Designing a nanobody against Listeria YuzD

The target is YuzD, a disulfide oxidoreductase from Listeria. Its site combines a helical stretch with neighbouring loops, offering both oily and charged side chains. All structures and changes in binding described here come from computation, not measurement.

Target sequence: MDRKVGNKMTEAVTIYVYGSSIPCASCVGAPSSKETEEWLRAAIRRKFPEQSFRVTYVDIFDPPNQQETRQLAEKIVEEDYIYPVIVVDNEVVAEGNPRLKDIYAIMLDRGYIAQPS

Starting nanobody: QVQLQESGGGLVQPGGSLRLSCAASGSTSGILAMGWYRQVPGKERELVATITSGGRTSFADSARGRFTISRGNAKNTVYLQMNNLKPEDTAVYYCWSYDRSLGLEQTWGQGTQVTVSS

The two are predicted to dock like this:
């Protein structure tokens, strides 16, 4: 076995960013959910440059035809969640703009190696 | 299935107002949100306003403060009140709905033209 990370050495983390092109009622003035997806991808790439990952945007008003993504998109719309909503491994990890340290902690827990300082 | 019928478009001078209507018919009990997109030829559609089944409204920055969105008494009709219209508001406006039912992602009306010019 390479790297002793157990069975996770072949699985890239996918981070889902759920949101809309317009701000939610309580989000006026914040970055759009699409902008959050873009800066989150860039920040993670800088912090963990040697391992692949994916950041995927989900439009809550036009989600892909997958049951889990549609169910969460429906819930966000119906319950008027603050978005973006950030999901890793089917778990909501942030509502609204995420704190980078929280995302970094998740990546480290998955065996990602941070850029040496 | 949901069917959407828009009305209320037309030609108006800058600073004028229009009220767009959208009537939904068919199996409407699963609708989670309705709203309006607009499209200028050659550009992508842009979301302008939404109203959820719970009555919460949201607006694009270009519309906020000038447009309001509401439901009619029967809840199957949505209105977009557009005030202080500007030439850049010229577009085809599409009513749109988002339904809980599996296999239906979005339903669109056929569009109504709004033209703002002197």
């Amino acid at each position: 076995m390479d790297r002793k990370v157990g069975n996770k050495m072949t699985e890239a983390v996918t981070i889902y960013v759920y949101g809309s092109s317009i701000p939610c009622a309580s989000c006026v003035g914040a970055p759009s959910s699409k902008e959050t997806e873009e800066w989150l991808r860039a920040a993670i790439r800088r912090k963990f440059p040697e391992q692949s990952f994916r950041v995927t945007y989900v439009d809550i008003f036009d989600p892909p035809n997958q049951q889990e993504t549609r169910q969460l998109a429906e819930k966000i719309v119906e319950e008027d969640y603050i978005y973006p909503v950030i999901v890793v491994d089917n778990e909501v990890v942030a509502e609204g703009n995420p704190r980078l340290k929280d995302i970094y902690a998740i990546m480290l827990d998955r065996g990602y190696i941070a850029q040496p300082s | 299935q949901v069917q959407l019928q828009e009305s209320g478009g037309g030609l108006v001078q800058p600073g004028g107002s229009l009220r767009l209507s959208c009537a939904a018919s068919g199996s409407t009990s699963g609708i989670l949100a309705m709203g309006w997109y607009r499209q200028v030829p050659g550009k992508e559609r842009e979301l302008v306003a939404t109203i959820t089944s719970g009555g919460r409204t949201s607006f694009a920055d270009s519309a906020r403060g000038r447009f309001t969105i509401s439901r009619g008494n029967a809840k199957n009709t949505v209105y977009l009140q557009m005030n202080n219209l500007k030439p850049e508001d010229t577009a085809v406006y599409y009513c749109w709905s988002y339904d809980r039912s599996l296999g239906l992602e979005q339903t669109w009306g056929q569009g109504t033209q709004v033209t703002v010019s002197s």

The target's helical stretch runs from Arg70 to Glu78, and its loops include Ser20 to Cys27, Ile60 to Pro63, and Asp80 to Tyr83. Numbering is sequential along each chain and follows no antibody scheme. Each design is built on the running best and compared with it, beginning with the starting nanobody.

1. Q: How would you categorise leucine in place of the binder's Ser58: affinity-enhancing, affinity-reducing or affinity-neutral? A: Affinity-reducing, by prediction. Ser58, in CDR2, rests against the target's Ile22. Leucine might seem a natural partner for that oily residue, but this design yields no reliable bound arrangement, so the contacts cannot explain the loss. Serine stays for now.

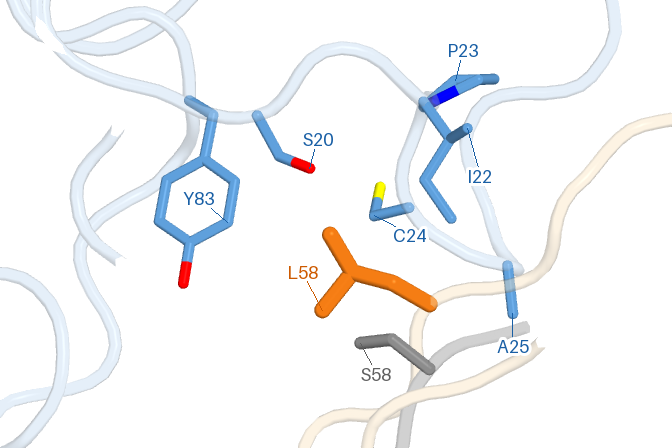
Leucine in place of Ser58, with the old side chain gray, the new one orange, and target residues, including Ile22, Pro23 and Tyr83, blue. Dashes in these pictures mark polar contacts in a single prediction; only those that persist from model to model count as bonds in the text.

2. Q: Good or bad for binding: histidine in place of the binder's Arg56, together with leucine in place of Ser58? A: Bad, as modelled, and neither is kept. Arg56, in CDR2, forms a salt bridge with the target's Asp80, which a shorter, mostly uncharged histidine would struggle to maintain. The new binding position is uncertain, however, and leucine alone is already unfavorable, so histidine cannot be singled out.

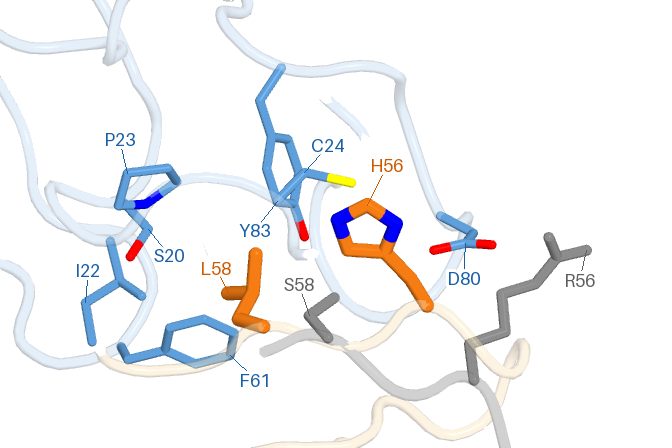
Histidine at 56 and leucine at 58, with the target's Ile22, Phe61, Asp80 and Tyr83.

3. Q: Will phenylalanine in place of the binder's Gln106 let it engage the target more strongly? A: No, it is predicted to bind far less strongly. Gln106, in CDR3, hydrogen-bonds to the backbone of the target's Phe61 and lies against Asp62. A phenylalanine ring cannot make that bond, which probably matters, though no dependable complex emerges to confirm it. Glutamine is retained.

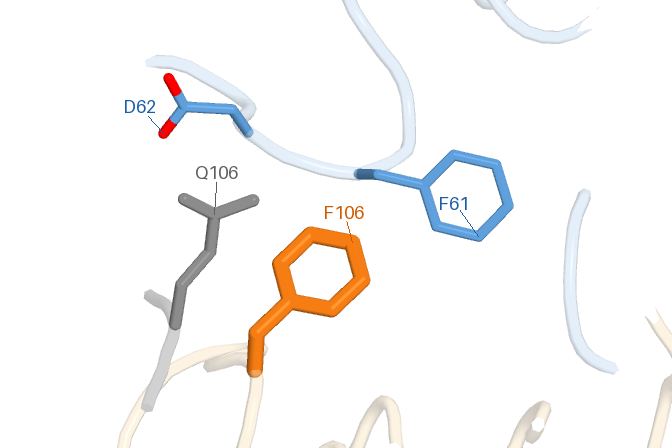
Phenylalanine in place of Gln106, beside the target's Phe61 and Asp62.

4. Q: How would you describe the impact of alanine in place of the binder's Tyr98, plus glycine in place of Gln106? A: Strongly negative, most likely, going by the prediction. Tyr98, in CDR3, hydrogen-bonds to the backbone of the target's Ile60 and touches Phe61, Pro63 and Val77. The pair of mutations removes two side chains that bond to the same target loop, and the binder can no longer be placed with confidence. Their separate effects are unknown, and both are dropped.

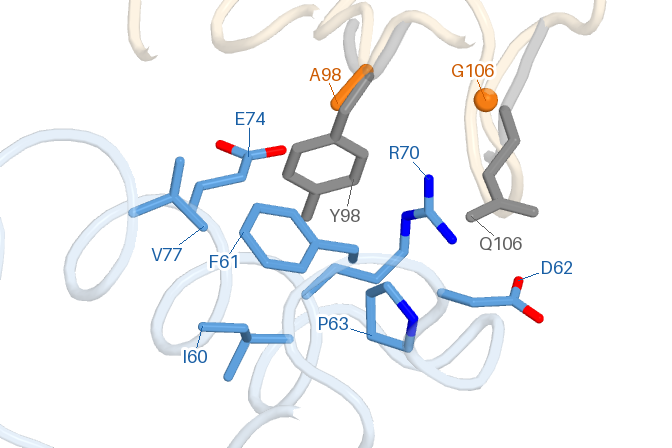
Alanine at 98 and glycine at 106, laid onto the earlier design's pose near the target's Ile60, Phe61, Asp62 and Pro63.

5. Q: Is valine in place of the binder's Leu32 affinity-enhancing, affinity-reducing or affinity-neutral? A: Affinity-reducing, as computed. Leu32, in CDR1, leans on the target's helix at Glu74 and Glu78. Valine is shorter and branches closer to the backbone, so it may fit that surface poorly, although its own contacts cannot be established. Leucine stays.

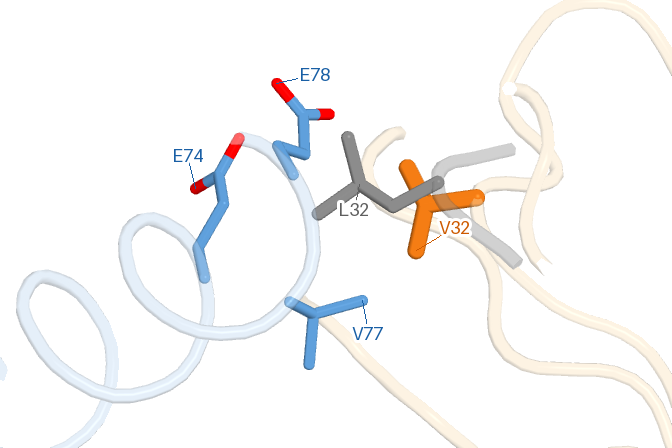
Valine in place of Leu32, with the target's Glu74, Val77 and Glu78.

6. Q: Good or bad for binding: lysine in place of the binder's Glu105? A: Good, according to the prediction. Glu105, in CDR3, only grazes the target's Arg70, and lysine makes no lasting contact at all, so direct contacts do not explain the gain. Reversing the charge may suit a site rich in acidic residues such as Asp62, Glu74 and Glu78. This design becomes the running best.

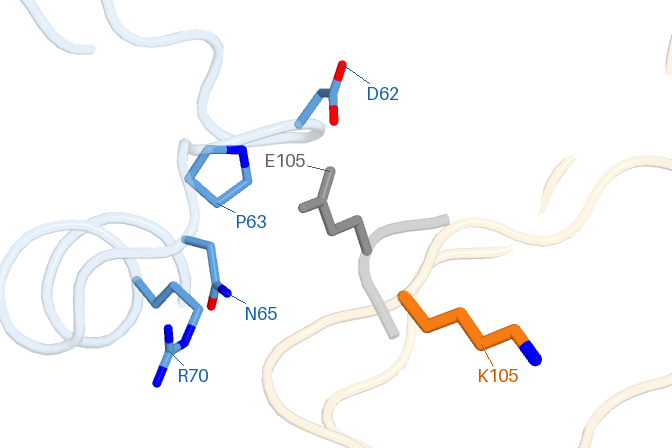
Lysine in place of Glu105, with the target's Asp62, Pro63, Asn65 and Arg70.

7. Q: Will phenylalanine in place of the binder's Leu32 strengthen its hold on the target? A: No, the expected hold is much weaker. In the running best, Leu32 sits against the target's Glu78, whereas the phenylalanine design finds no convincing position. With both a smaller and a larger oily residue faring worse, the likely requirement is leucine's particular size and shape. The mutation is discarded.

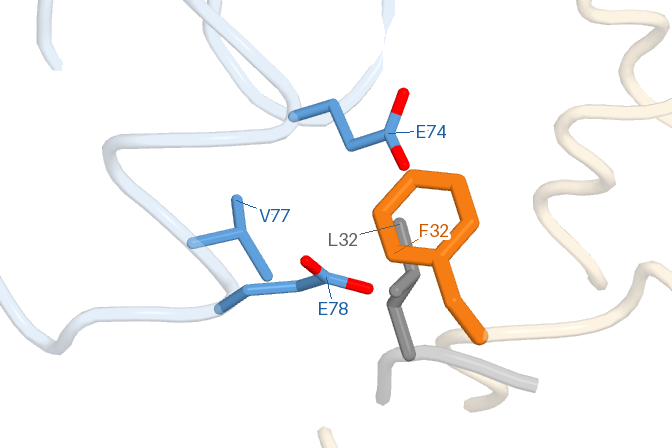
Phenylalanine in place of Leu32, with the target's Glu74, Val77 and Glu78.

8. Q: What is the impact on binding of arginine in place of the binder's Tyr98? A: Very negative, the modelling suggests. Tyr98 hydrogen-bonds to the backbone of the target's Ile60 and nestles among Ile60, Phe61, Pro63 and Val77. A long, charged side chain may be hard to bury in that largely oily patch, though there is no trustworthy complex to inspect. Arginine is not adopted.

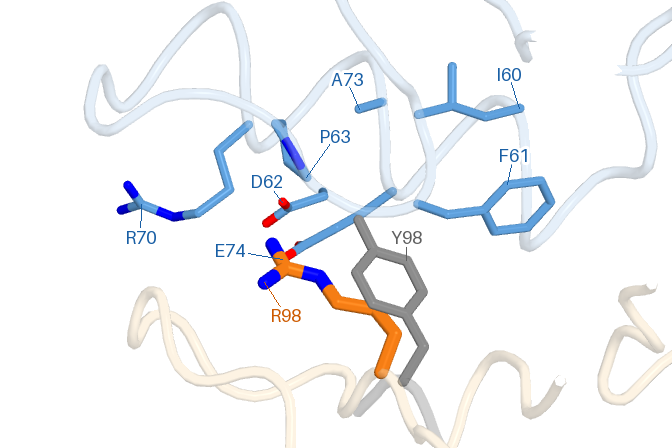
Arginine in place of Tyr98, with the target's Ile60, Phe61, Pro63 and Arg70.

9. Q: How would you categorise leucine in place of the binder's Phe59, combined with asparagine in place of Tyr98? A: Affinity-enhancing, by prediction. Position 59, in CDR2, just brushes the target's Ile22 and Pro23 before and after. Asn98 gives up tyrosine's packing and its bond to Ile60, and hydrogen-bonds to the backbone of the target's Phe61 instead. Meanwhile the binder's Leu32, Ala33 and Ser58 gain contact with the target's Val77, Phe61 and Ile22, respectively. A compact, neutral hydrogen-bonder may let the surfaces settle closer, but neither mutation is tested alone. Both enter the running best.

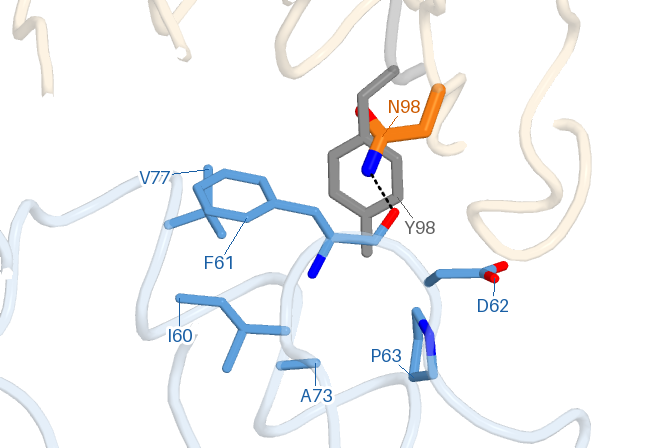
Asparagine in place of Tyr98, with the target's Ile60, Phe61, Pro63 and Val77.

10. Q: Good or bad for binding: threonine in place of the binder's Gly103? A: Very bad, as modelled. Gly103, in CDR3, hardly meets the target's Arg70, and the threonine design has no well-defined binding position. Lost contacts explain little here. The loop may need glycine's flexibility, or there may be no room for a side chain. Glycine is kept.

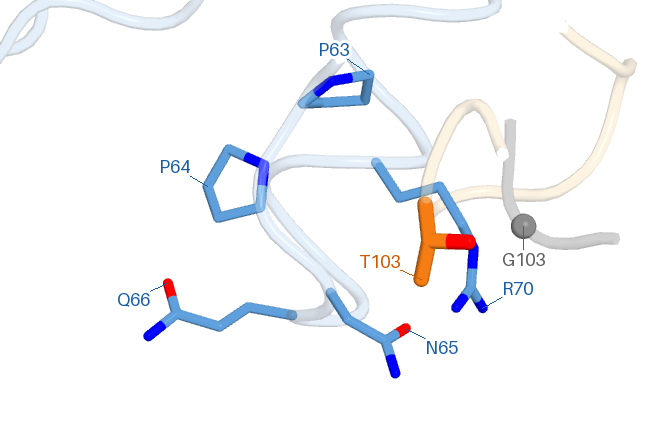
Threonine in place of Gly103, laid onto the earlier design's pose near the target's Pro63, Asn65, Gln66 and Arg70.

11. Q: Will isoleucine in place of the binder's Leu59 let it engage the target more strongly? A: No, about as strongly, by prediction. Leucine skims the target's Ile22 and Pro23, and isoleucine skims only Ile22. Exchanging similar oily side chains with so little contact plausibly changes little. The running best keeps leucine.

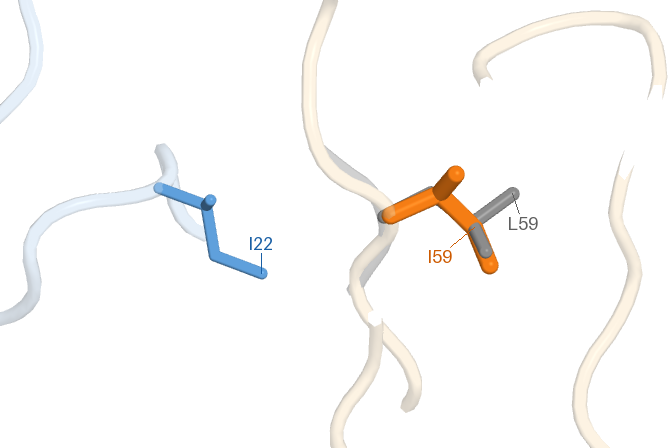
Isoleucine in place of Leu59, near the target's Ile22.

12. Q: How would you describe the impact of valine in place of the binder's Thr52? A: Most likely negligible, as computed. These similarly shaped residues both rest on the target's Val77, suggesting that threonine's hydroxyl is dispensable at this CDR2 position. The binder's Arg56 gains a hydrogen bond to the backbone of Val77, with no clear predicted benefit. Threonine remains.

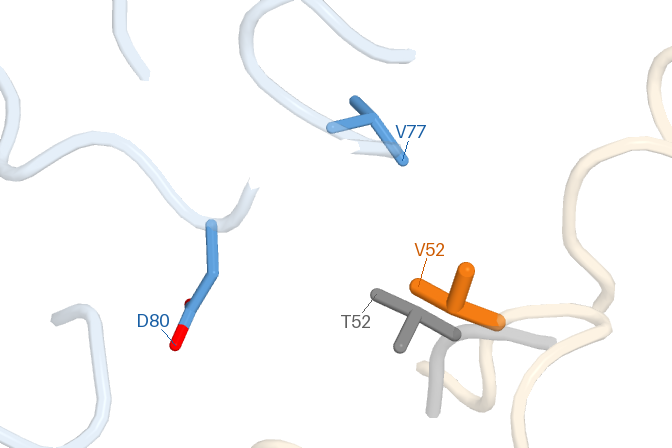
Valine in place of Thr52, with the target's Val77 and Asp80.

13. Q: Is threonine in place of the binder's Leu32, with isoleucine in place of Arg100, affinity-enhancing, affinity-reducing or affinity-neutral? A: Affinity-reducing, by prediction. Leu32 spans the target's Glu74, Val77 and Glu78, while threonine reaches only Val77. In CDR3, isoleucine still touches Glu74 but loses Arg100's salt bridges to Glu74 and Glu78. The binder's CDR2 gains contacts with the target's Ala25, Phe61 and Asp80, while its Gln106 stops packing against Phe61. The reduced grip on the helix probably outweighs the gains, though either mutation could be responsible. Neither is kept.

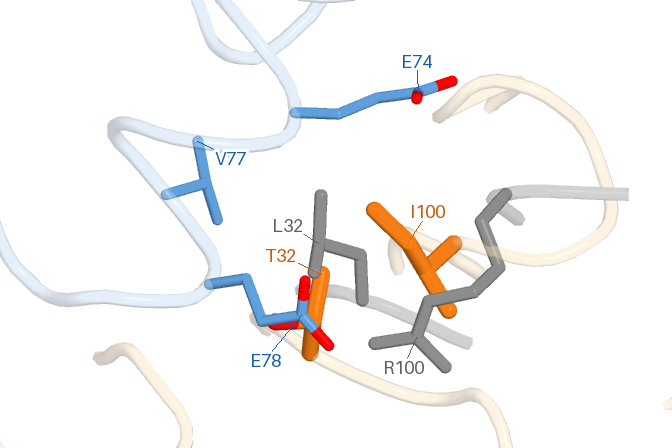
Threonine at 32 and isoleucine at 100, with the target's Glu74, Val77 and Glu78.

14. Q: Good or bad for binding: leucine in place of the binder's Ser58, on the current running best? A: Good, the prediction says. Serine touches only the target's Ile22, whereas leucine fits among Ile22, Pro23, Cys24, Phe61 and Tyr83, a largely hydrophobic pocket. The binder's Thr52 now reaches the target's Phe61, and Arg56 hydrogen-bonds to the backbones of Asp80 and Tyr81, although Gln106 loses its packing against Phe61. The same mutation is unfavorable in design 1, so its value apparently depends on one or more of Leu59, Asn98 and Lys105, perhaps through how the binder sits. This design becomes the running best.

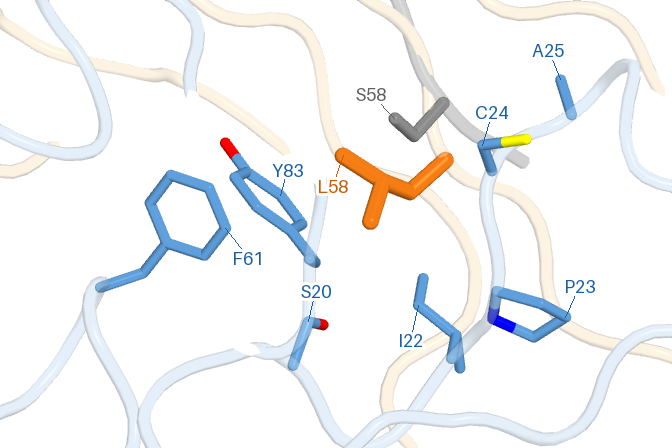
Leucine in place of Ser58, with the target's Ile22, Pro23, Cys24, Phe61 and Tyr83.

15. Q: Will phenylalanine in place of the binder's Thr57 make it bind more strongly? A: No, less strongly, as modelled. With either residue, this CDR2 position forms a backbone-to-backbone hydrogen bond with the target's Ala25. The ring adds no contact, and the unchanged bond does not account for the decline. Threonine stays.

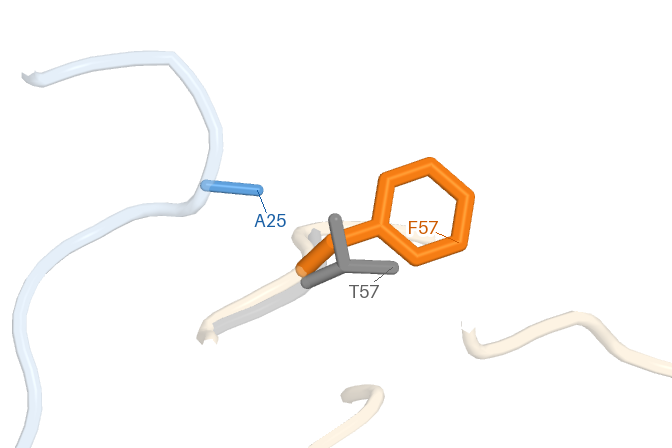
Phenylalanine in place of Thr57, beside the target's Ala25.

16. Q: What is the impact of tyrosine in place of the binder's Leu59, together with proline in place of Arg100? A: Sharply negative, most likely, on the computed evidence. Leu59 now shares a backbone hydrogen bond with the target's Pro23 and lies against Ala25, while Arg100 bridges to Glu74 and Glu78. Proline removes that charge and may distort CDR3, and tyrosine may crowd the target's loop. With no credible complex and two simultaneous mutations, the cause stays open. Both are dropped.

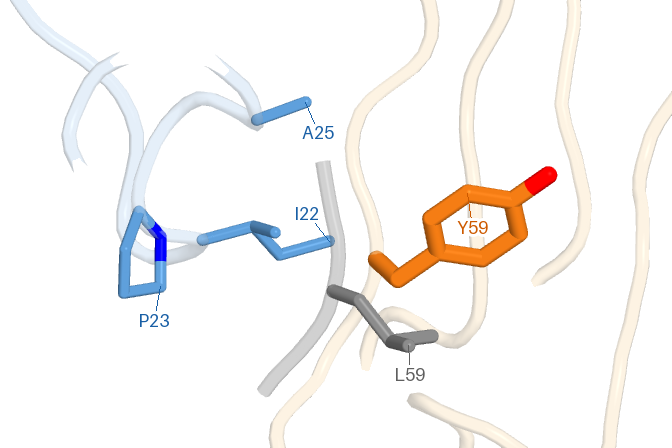
Tyrosine in place of Leu59, with the target's Ile22, Pro23 and Ala25.

The overall best is design 14, which carries Leu58, Leu59, Asn98 and Lys105. It is predicted to bind far better than the starting nanobody, and its interface is modelled with confidence.

Final sequence: QVQLQESGGGLVQPGGSLRLSCAASGSTSGILAMGWYRQVPGKERELVATITSGGRTLLADSARGRFTISRGNAKNTVYLQMNNLKPEDTAVYYCWSNDRSLGLKQTWGQGTQVTVSS

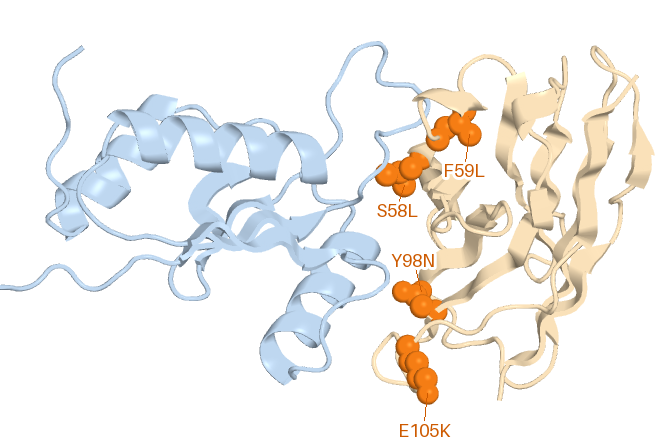
The whole final complex, with the target pale blue, the binder pale orange, and side chains that differ from the start as orange spheres.

What does this target want from a binder? The predictions favor surrounding the target's Phe61, with the binder's Ala33, Thr50, Thr52, Leu58 and Trp96 against it and the neutral amides of Asn98 and Gln106 bonding to its backbone. Leucine at 58 fills the pocket by the target's Ile22 and Tyr83, but is favored only in the design that also has Leu59, Asn98 and Lys105. Beside it, the backbones of the binder's Thr57 and Leu59 pair with the target's Ala25 and Pro23.

Along the target's helix, the predictions favor leucine at binder position 32 and a positive Arg100 facing Glu74 and Glu78. Arg56 holds the target's loop at Asp80 and Tyr81, and lysine is preferred to glutamate at 105. Conservative swaps at 52 and 59 look tolerable. They argue against resizing Leu32, putting arginine at 98, giving Gly103 a threonine side chain, or placing phenylalanine at 57 or 106.